# Design review: a minibinder for a Lachnospiraceae resolvase domain

The starting design was a 76-residue helical minibinder, set against the N-terminal domain of a Lachnospiraceae resolvase mainly through its second helix. Every complex described here was modeled, and every binding outcome is a prediction rather than a measurement.

Target: MENQKHQYTALYERTNHMSGPYELNGILTQKELLTEYAKSHNFSEIKHYSDEGVSGTKFDRPTLNELLREAEAGNISTVIVKDVSRIGREMVAVLHIVAELKKNNVRVITVAEGLDTCSEAWKGVL

Starting design: QKPLTRKEFTRRLRRAEKSFERKMKERAGKMSKKQRERATGRFYMLLLRRYDEWEGGGEGDDALDEIADLALAPVQ

Backbone model:
């Protein structure tokens, strides 16, 4: 299907604690980084999803869970996070979430690691 | 051989994770932050490929033990 409906790019931010505005890994800093990334890479329909002061487990992240439901509904084309640890504390849990997003045709990008489920490197080098 | 159950596949993923973390720690003094980030990205991409193969009914288990080494081998 080439053009089904409007989809947006989800920018996901998370901290384990309530963050201050100047904190290096705080919510505001993550929002700024992800917004700049999205603009510089021409992601135009962006929406922020933030879980401030919550752990990295799936059941403690109400906004990530909303994002996952929206992805299942077909409303999200791409999810961008600062790094893989924003998605979860454990690698296996991260893999399950990323695999679920891929099954729903959602591209996943982690800025720090350069992970991109739609990149040519993903398809050829590996 | 028959496809792994989800439990068995997950156990193999955790073993690969432990191998990768150990090897990253062994190389910590010889890698820049960017090199570690890129190795982590390669590790995840390699595991996602095996995850896709396993979910598609294929044999997703054969190279899991090698994935940490592949992620840490510099590409040329």
């Amino acid at each position: 299907m080439e053009n089904q409906k409007h989809q947006y790019t989800a920018l996901y931010e998370r901290t384990n604690h309530m963050s201050g505005p100047y904190e290096l890994n705080g919510i505001l800093t993550q929002k700024e980084l992800l917004t700049e990334y999205a603009k510089s890479h021409n992601f135009s329909e962006i929406k922020h999803y933030s879980d401030e002061g919550v752990s990295g487990t799936k059941f403690d992240r109400p906004t990530l869970n909303e994002l996952l439901r929206e992805a299942e509904a077909g409303n999200i084309s791409t999810v961008i996070v600062k790094d893989v640890s924003r998605i979860g504390r454990e690698m296996v849990a991260v893999l399950h979430i990323v695999a679920e997003l891929k099954k729903n045709n959602v591209r996943v990008i982690t800025v720090a690691e350069g992970l991109d489920t739609c990149s040519e490197a993903w398809k050829g080098v590996l | 051989q028959k496809p792994l159950t989800r439990k068995e596949f997950t156990r193999r993923l955790r073993r690969a994770e432990k191998s990768f973390e150990r090897k990253m720690k062994e190389r910590a003094g010889k890698m820049s932050k960017k090199q570690r980030e890129r190795a982590t990205g390669r590790f995840y991409m390699l595991l996602l490929r095996r995850y896709d193969e396993w979910e598609g009914g294929g044999e997703g288990d054969d190279a899991l033990d090698e994935i940490a080494d592949l992620a840490l081998a510099p590409v040329q």

In the binder's second helix, Y44 lay among target V84, M91, V94, L95 and L115, while L48 met target L95, V98 and A99. Binder M45, L46 and R49 covered the area around target W122 and L126, and binder D52 and E55 formed salt bridges with target K102 and K103. From the first helix, L13 and E17 reached target L95 and M91.

Each variant was made from, and compared with, the best design so far, called the current lead. All replacements were in the binder.

## L13K, E37M and R38I

Binder L13 rested on target L95, E37 rested on target A112, and R38 grazed target E113. The predicted effect was strongly negative, and the variant could not be placed reliably on the target. Putting a charged lysine against a leucine may have been costly, though no replacement was isolated.

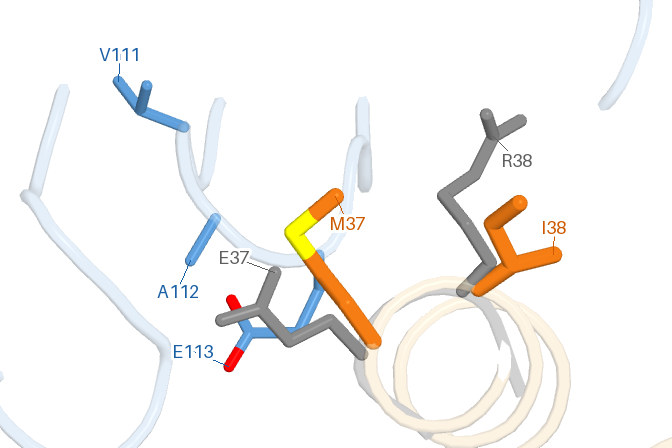
E37M and R38I near target V111, A112 and E113, with the variant laid onto the earlier pose, old side chains in gray, new ones in orange and target residues in blue. In every panel, a dashed line is a polar contact in that particular model; a bond that most other predictions lack is treated as absent in the text.

## S32T

Binder S32 sat in a loop without lasting target contact. The prediction was essentially unchanged. Threonine also stayed clear of the target, so its extra methyl group probably had little to act on.

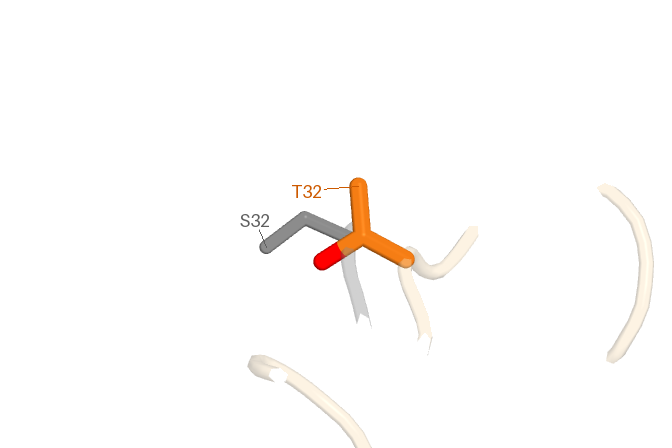
S32T, with no target residue near enough to be drawn.

## R14P, L48H and E55Q

Binder R14 brushed target E90 and V92, L48 lay against target L95, V98 and A99, and E55 paired with target K103. This variant came out far behind in the prediction, with no dependable binding position. Any of the replacements could have contributed: proline disrupts helices, histidine brings polarity to a hydrophobic patch, and glutamine cannot form a salt bridge.

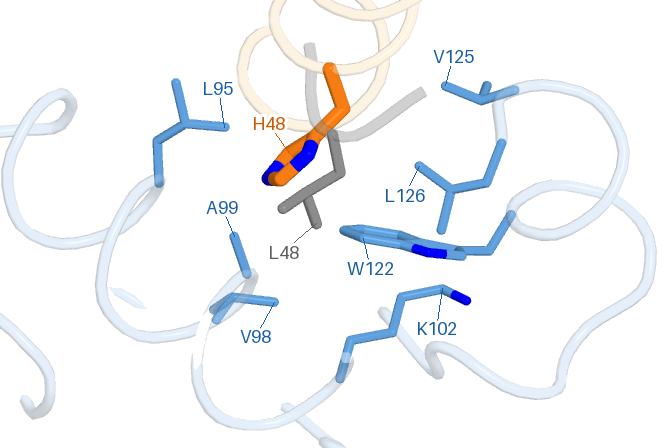
L48H amid target L95, V98, A99, K102 and W122.

## R38H, L46V and R49F

Binder R38 skimmed target E113, L46 touched target L126, and R49 lay on target W122 and L126. Together the replacements had a large negative predicted effect and left the pose uncertain. Valine's weaker preference for helices might have mattered, but there were no trustworthy contacts to interpret.

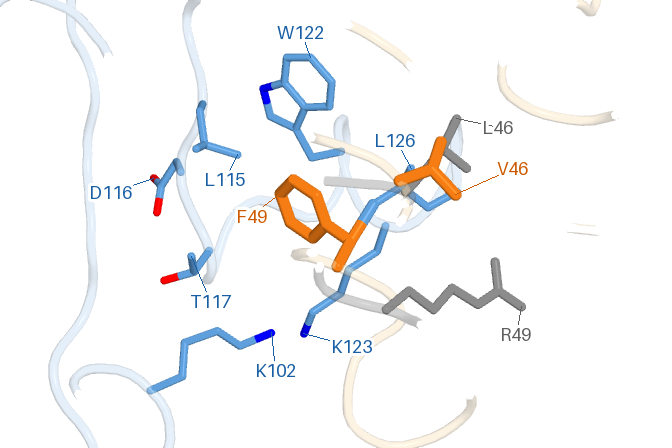
R49F and L46V near target W122, K123 and L126.

## L13F, L47F and L48F

All three binder leucines touched target L95, and L48 also reached target V98 and A99. The variant fell far behind in the prediction. F13 shifted to target M91 and V92, F47 stayed on L95, and F48 exchanged A99 for W122. Binder E55 lost its salt bridge with target K103. The added rings may have crowded the area around target L95.

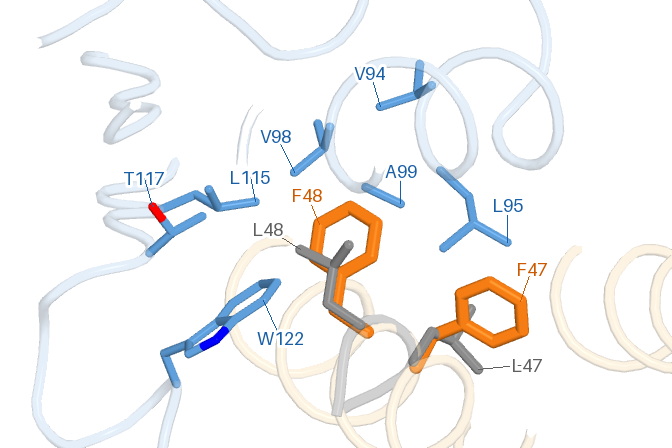
L48F and L47F beside target L95, V98, A99 and W122.

## T10S, L13M and R14N

Binder T10 lightly touched target V92 and H96, L13 sat on target L95, and R14 grazed target E90 and V92. The predicted effect was markedly negative. M13 met target V92 and L95, S10 only skimmed E90 and V92, and N14 had no stable contact. These modest shifts did not explain so large a setback.

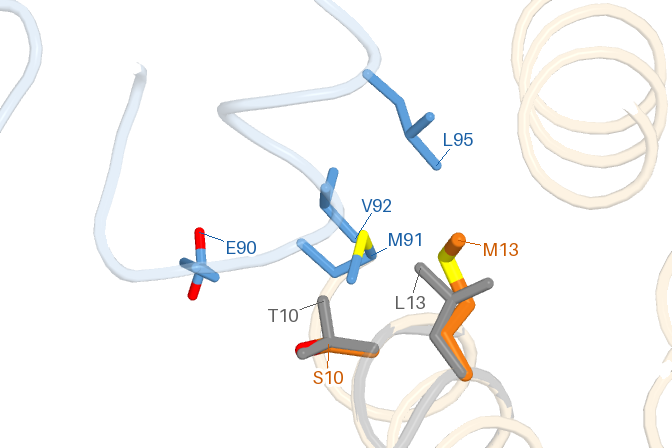
L13M and T10S near target E90, M91, V92 and L95, with the old binder laid onto the new pose.

## L46Y

Binder L46 rested against target L126. Tyrosine came out about level in the prediction. It added contact with target V125, suggesting that this edge had room for a ring but offered little in return. The starting design remained the current lead.

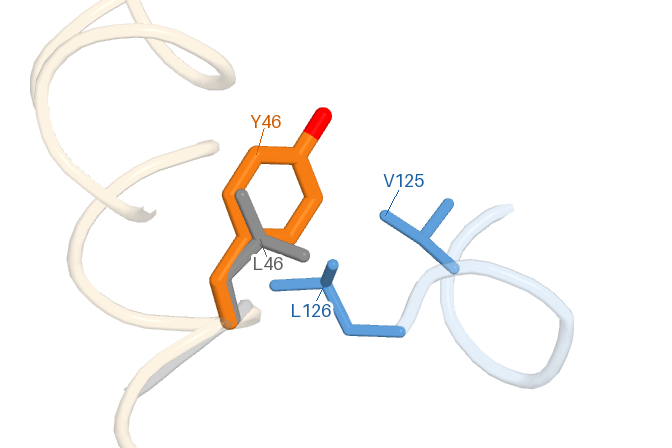
L46Y beside target V125 and L126.

## T10D

Binder T10 made only glancing contact with target V92 and H96. The predicted effect was positive, and this variant became the current lead. D10 settled against target V92 and hydrogen-bonded to H96, while binder R6 also gained packing and a hydrogen bond there. Binder E17 lost its hydrogen bond to the target M91 backbone, and binder L48 left target A99. A short carboxylate suits a histidine partner, and it plausibly helped anchor the first helix.

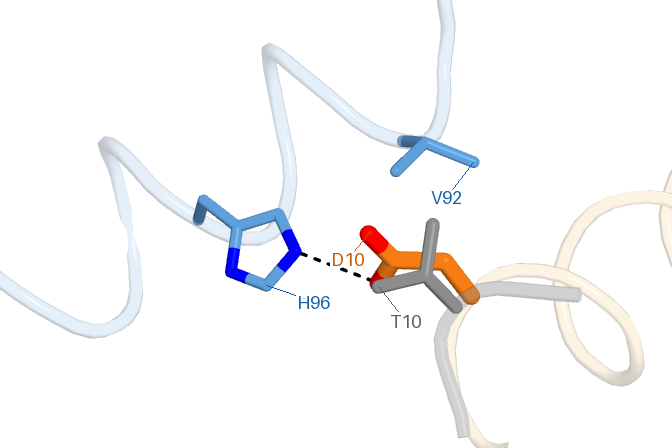
T10D next to target V92 and H96.

## R42K, L46Y and R49A

In the current lead, binder R42 lay on target W122, L46 lay on target L126, and R49 just reached L126. The predicted effect was neutral. K42 stayed on target W122, Y46 added V125, and A49 still grazed L126. Binder R14 gained a salt bridge with target E90. Unless opposing effects cancelled, the arginine at 49 had been contributing little.

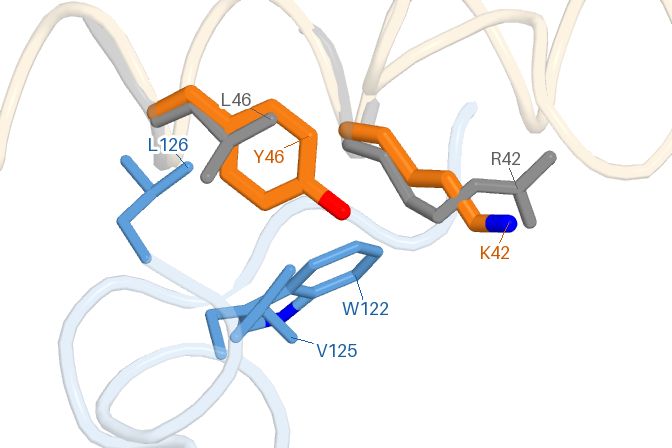
L46Y and R42K near target W122, V125 and L126.

## L46Y with D10 in place

Binder L46, still against target L126, was replaced on its own in the current lead. The variant came out neither ahead nor behind in the prediction. Y46 again met target V125 and L126, and binder R49 gained a hydrogen bond to the target W122 backbone. Extra contact here again brought no evident benefit, so leucine stayed.

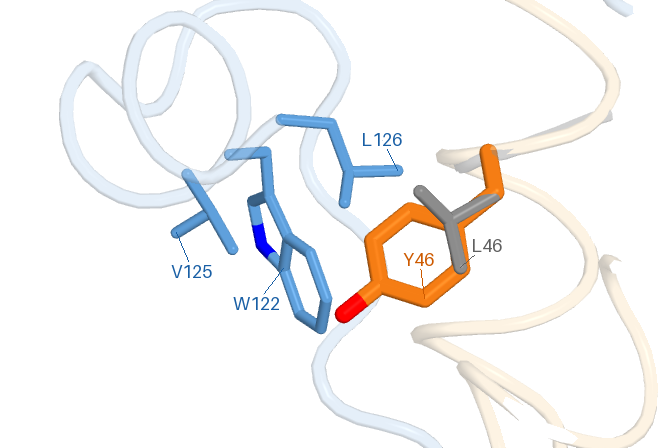
L46Y near target W122, V125 and L126.

## D10L

Binder D10 lay against target V92 and hydrogen-bonded to target H96. Leucine came out behind in the prediction. It only brushed target V92, and binder R6 lost its hold on H96, although binder L48 regained target A99. Together with T10D, this suggested that a good polar partner for the histidine mattered more here than hydrophobic bulk.

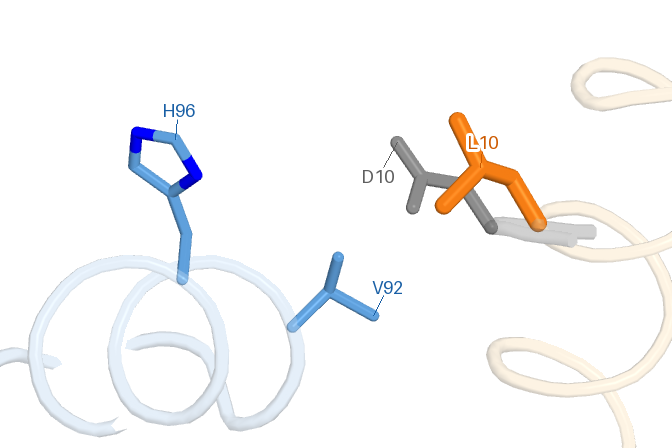
D10L beside target V92 and H96.

## E17H, R38E and R49E

Binder E17 rested on target M91, R38 grazed target E113, and R49 grazed target L126. The variant came out ahead in the prediction, and all three replacements passed into the current lead. H17 stayed on target M91 and E38 remained marginal, while E49 lay on target W122 and formed a salt bridge with K123. Binder R14 paired with target E90, and binder Y44 lost target L95. Offering an acid to the target lysine was a plausible source of the gain, though it was not tested alone.

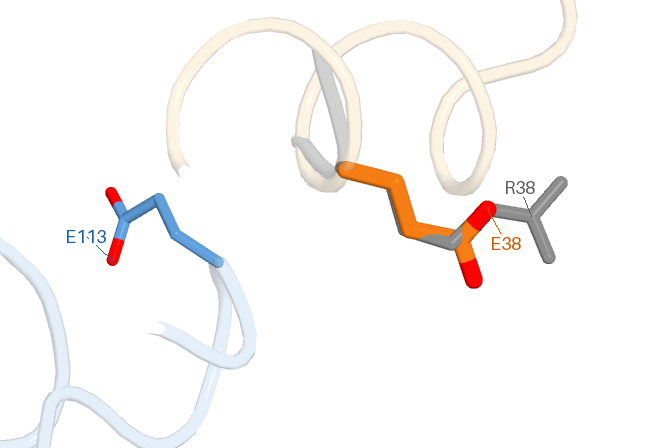
R38E near target E113.

## R6Y, E38D and Y44F

Binder R6 packed against and hydrogen-bonded to target H96, E38 skimmed target E113, and Y44 sat among target V84, M91, V94 and L115. The predicted effect was negative. Y6 and D38 kept their predecessors' contacts, and F44 added target L95 and V98. However, binder D10 lost its packing on target V92 and H96, and binder M45 left target T117. Those losses may have outweighed the broader hydrophobic contact.

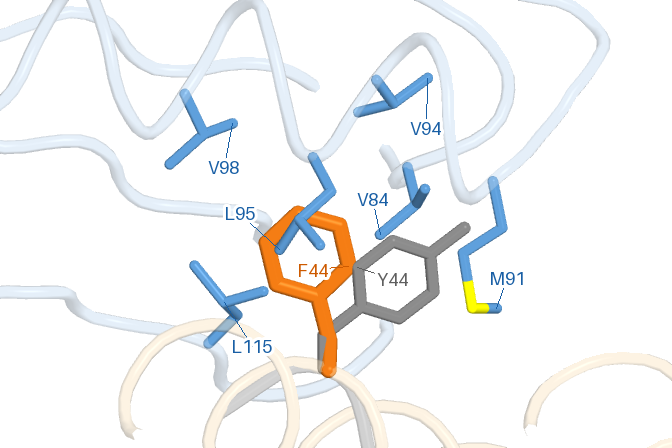
Y44F among target V84, M91, V94, L95, V98 and L115.

## R6Y, R14Y and Y44F

Binder R6 held target H96, R14 paired with target E90 and lay on V92, and Y44 occupied the hydrophobic pocket beside target M91. This combination also finished behind in the prediction. Y6 kept target H96 and F44 again spread to L95 and V98, but Y14 lost the salt bridge and only grazed V92. Binder D10 again stopped packing on target H96. Since both variants carried R6Y and Y44F, either could have been a liability.

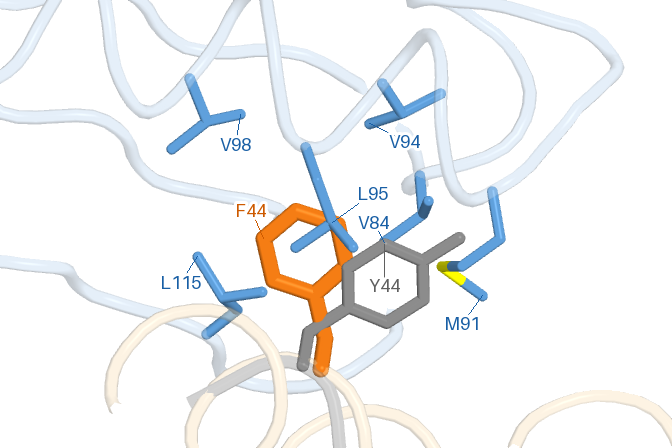
Y44F surrounded by target V84, M91, V94, L95, V98 and L115.

## D52E

Binder D52 formed a salt bridge with target K102. The prediction barely moved, and aspartate stayed. E52 kept the bridge and added packing on the lysine, while binder L48 traded target V98 for K102. The flexible lysine could apparently accommodate either length of acid.

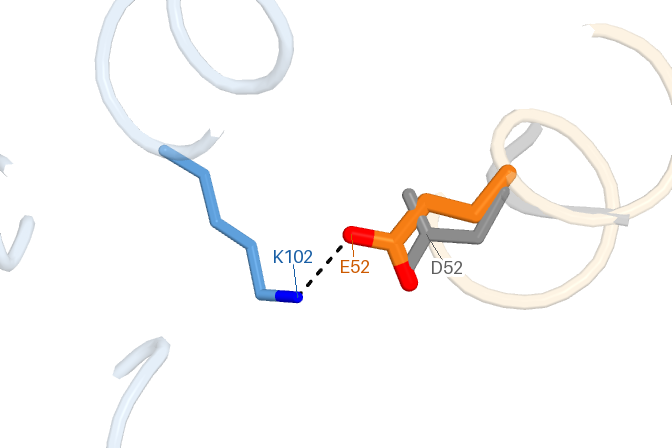
D52E beside target K102.

## H17F, M24L and A63E

Binder H17 lay on target M91, while M24 in the first helix and A63 in the third had no lasting target contact. The predicted effect was positive, making this variant the current lead. F17 spread across target M91, V92 and L95, whereas L24 and E63 stayed off the interface. Binder Y44 regained target L95 and hydrogen-bonded to the M91 backbone. Target H96 gained binder F9 but lost its hydrogen bond with R6, and binder D10 lost packing. A nonpolar ring on a nonpolar patch was the likeliest explanation, although the other replacements could have acted through the binder's fold.

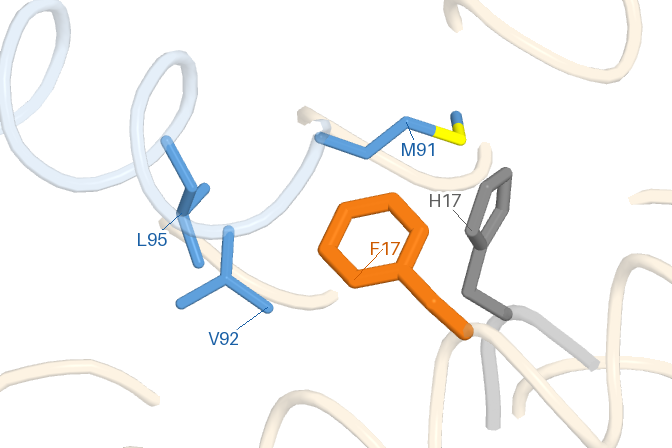
H17F against target M91, V92 and L95.

## G41E

Binder G41 just touched target E113 and L115. Glutamate came out behind in the prediction. It pressed against target G114 and L115, and despite gains elsewhere, binder Y44 lost its hydrogen bond to target M91 and binder M45 left target D116. The replacement probably added bulk where the chains approached closely, and negative charge near target E113 and D116.

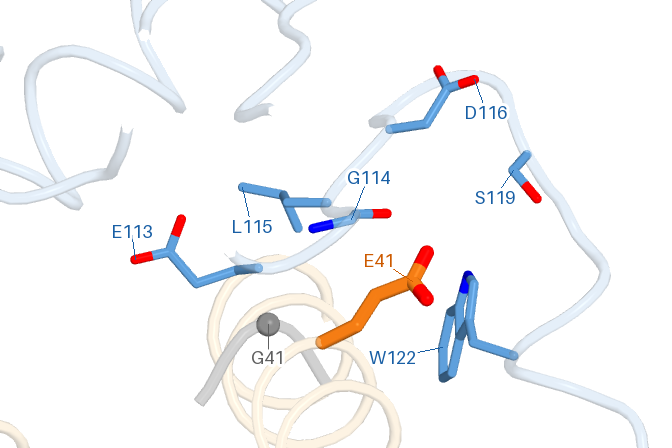
G41E near target E113, G114, L115 and D116.

## F17Y, L46I and L47Y

Binder F17 covered target M91, V92 and L95, L46 lay on target W122, and L47 lay on target L95. The predicted effect was strongly negative. Y17 kept only target M91, I46 added L126, and Y47 stayed on L95. Binder Y44 and Y51 lost their hydrogen bonds to target M91 and H96, respectively. The new hydroxyl-bearing rings may have fitted this hydrophobic surface poorly, but their effects could not be separated from that of L46I.

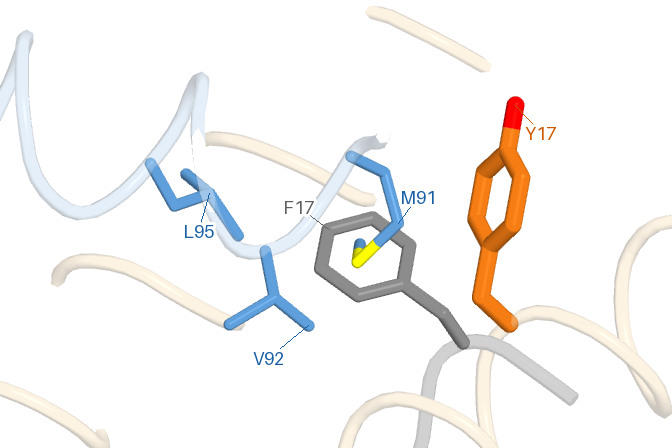
F17Y near target M91, V92 and L95.

## The final design

The best design was the variant that introduced H17F, M24L and A63E. Relative to the start it carried T10D, E17F, M24L, R38E, R49E and A63E, and it came out far ahead in the prediction, with a confidently modeled interface.

Final design: QKPLTRKEFDRRLRRAFKSFERKLKERAGKMSKKQREEATGRFYMLLLERYDEWEGGGEGDDELDEIADLALAPVQ

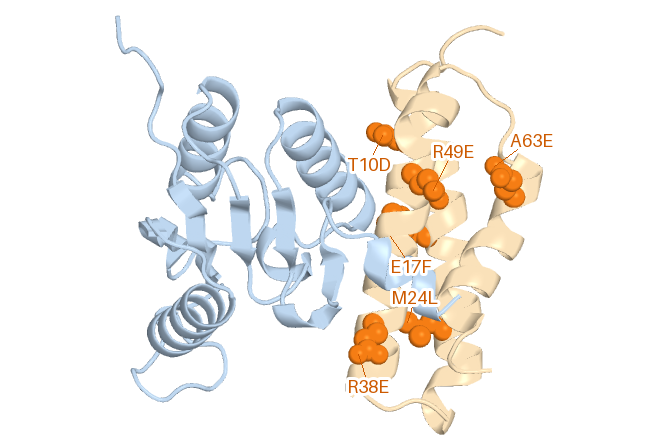
The whole final complex, with the target in pale blue, the binder in pale orange and side chains that differ from the start as orange spheres.

## What the predictions favored

The predictions favored a closely fitted hydrophobic core around target M91 and L95. Binder Y44 filled the pocket and hydrogen-bonded to the target M91 backbone, phenylalanine at 17 covered the adjoining patch, and leucines at 13, 47 and 48 gathered on target L95. Binder M45 extended the core toward target L115 and W122.

At the rim, the predictions favored specific polar partners. Aspartate at binder position 10 had the clearest support, outperforming both threonine and leucine in single replacements. It hydrogen-bonded to target H96, as did binder Y51. Glutamate at binder position 49 paired with target K123, though its benefit appeared only in combination. Binder positions 32, 46 and 52 tolerated threonine, tyrosine and glutamate, respectively, without gain.

The clearest replacements to avoid were leucine at binder position 10 and glutamate at 41, where glycine was preferred. On weaker evidence from combined replacements, the predictions also disfavored charged, polar or aromatic substitutes for the core leucines, tyrosine at 17, proline in the first helix, and R6Y together with Y44F. Added contact alone was a poor guide to predicted binding.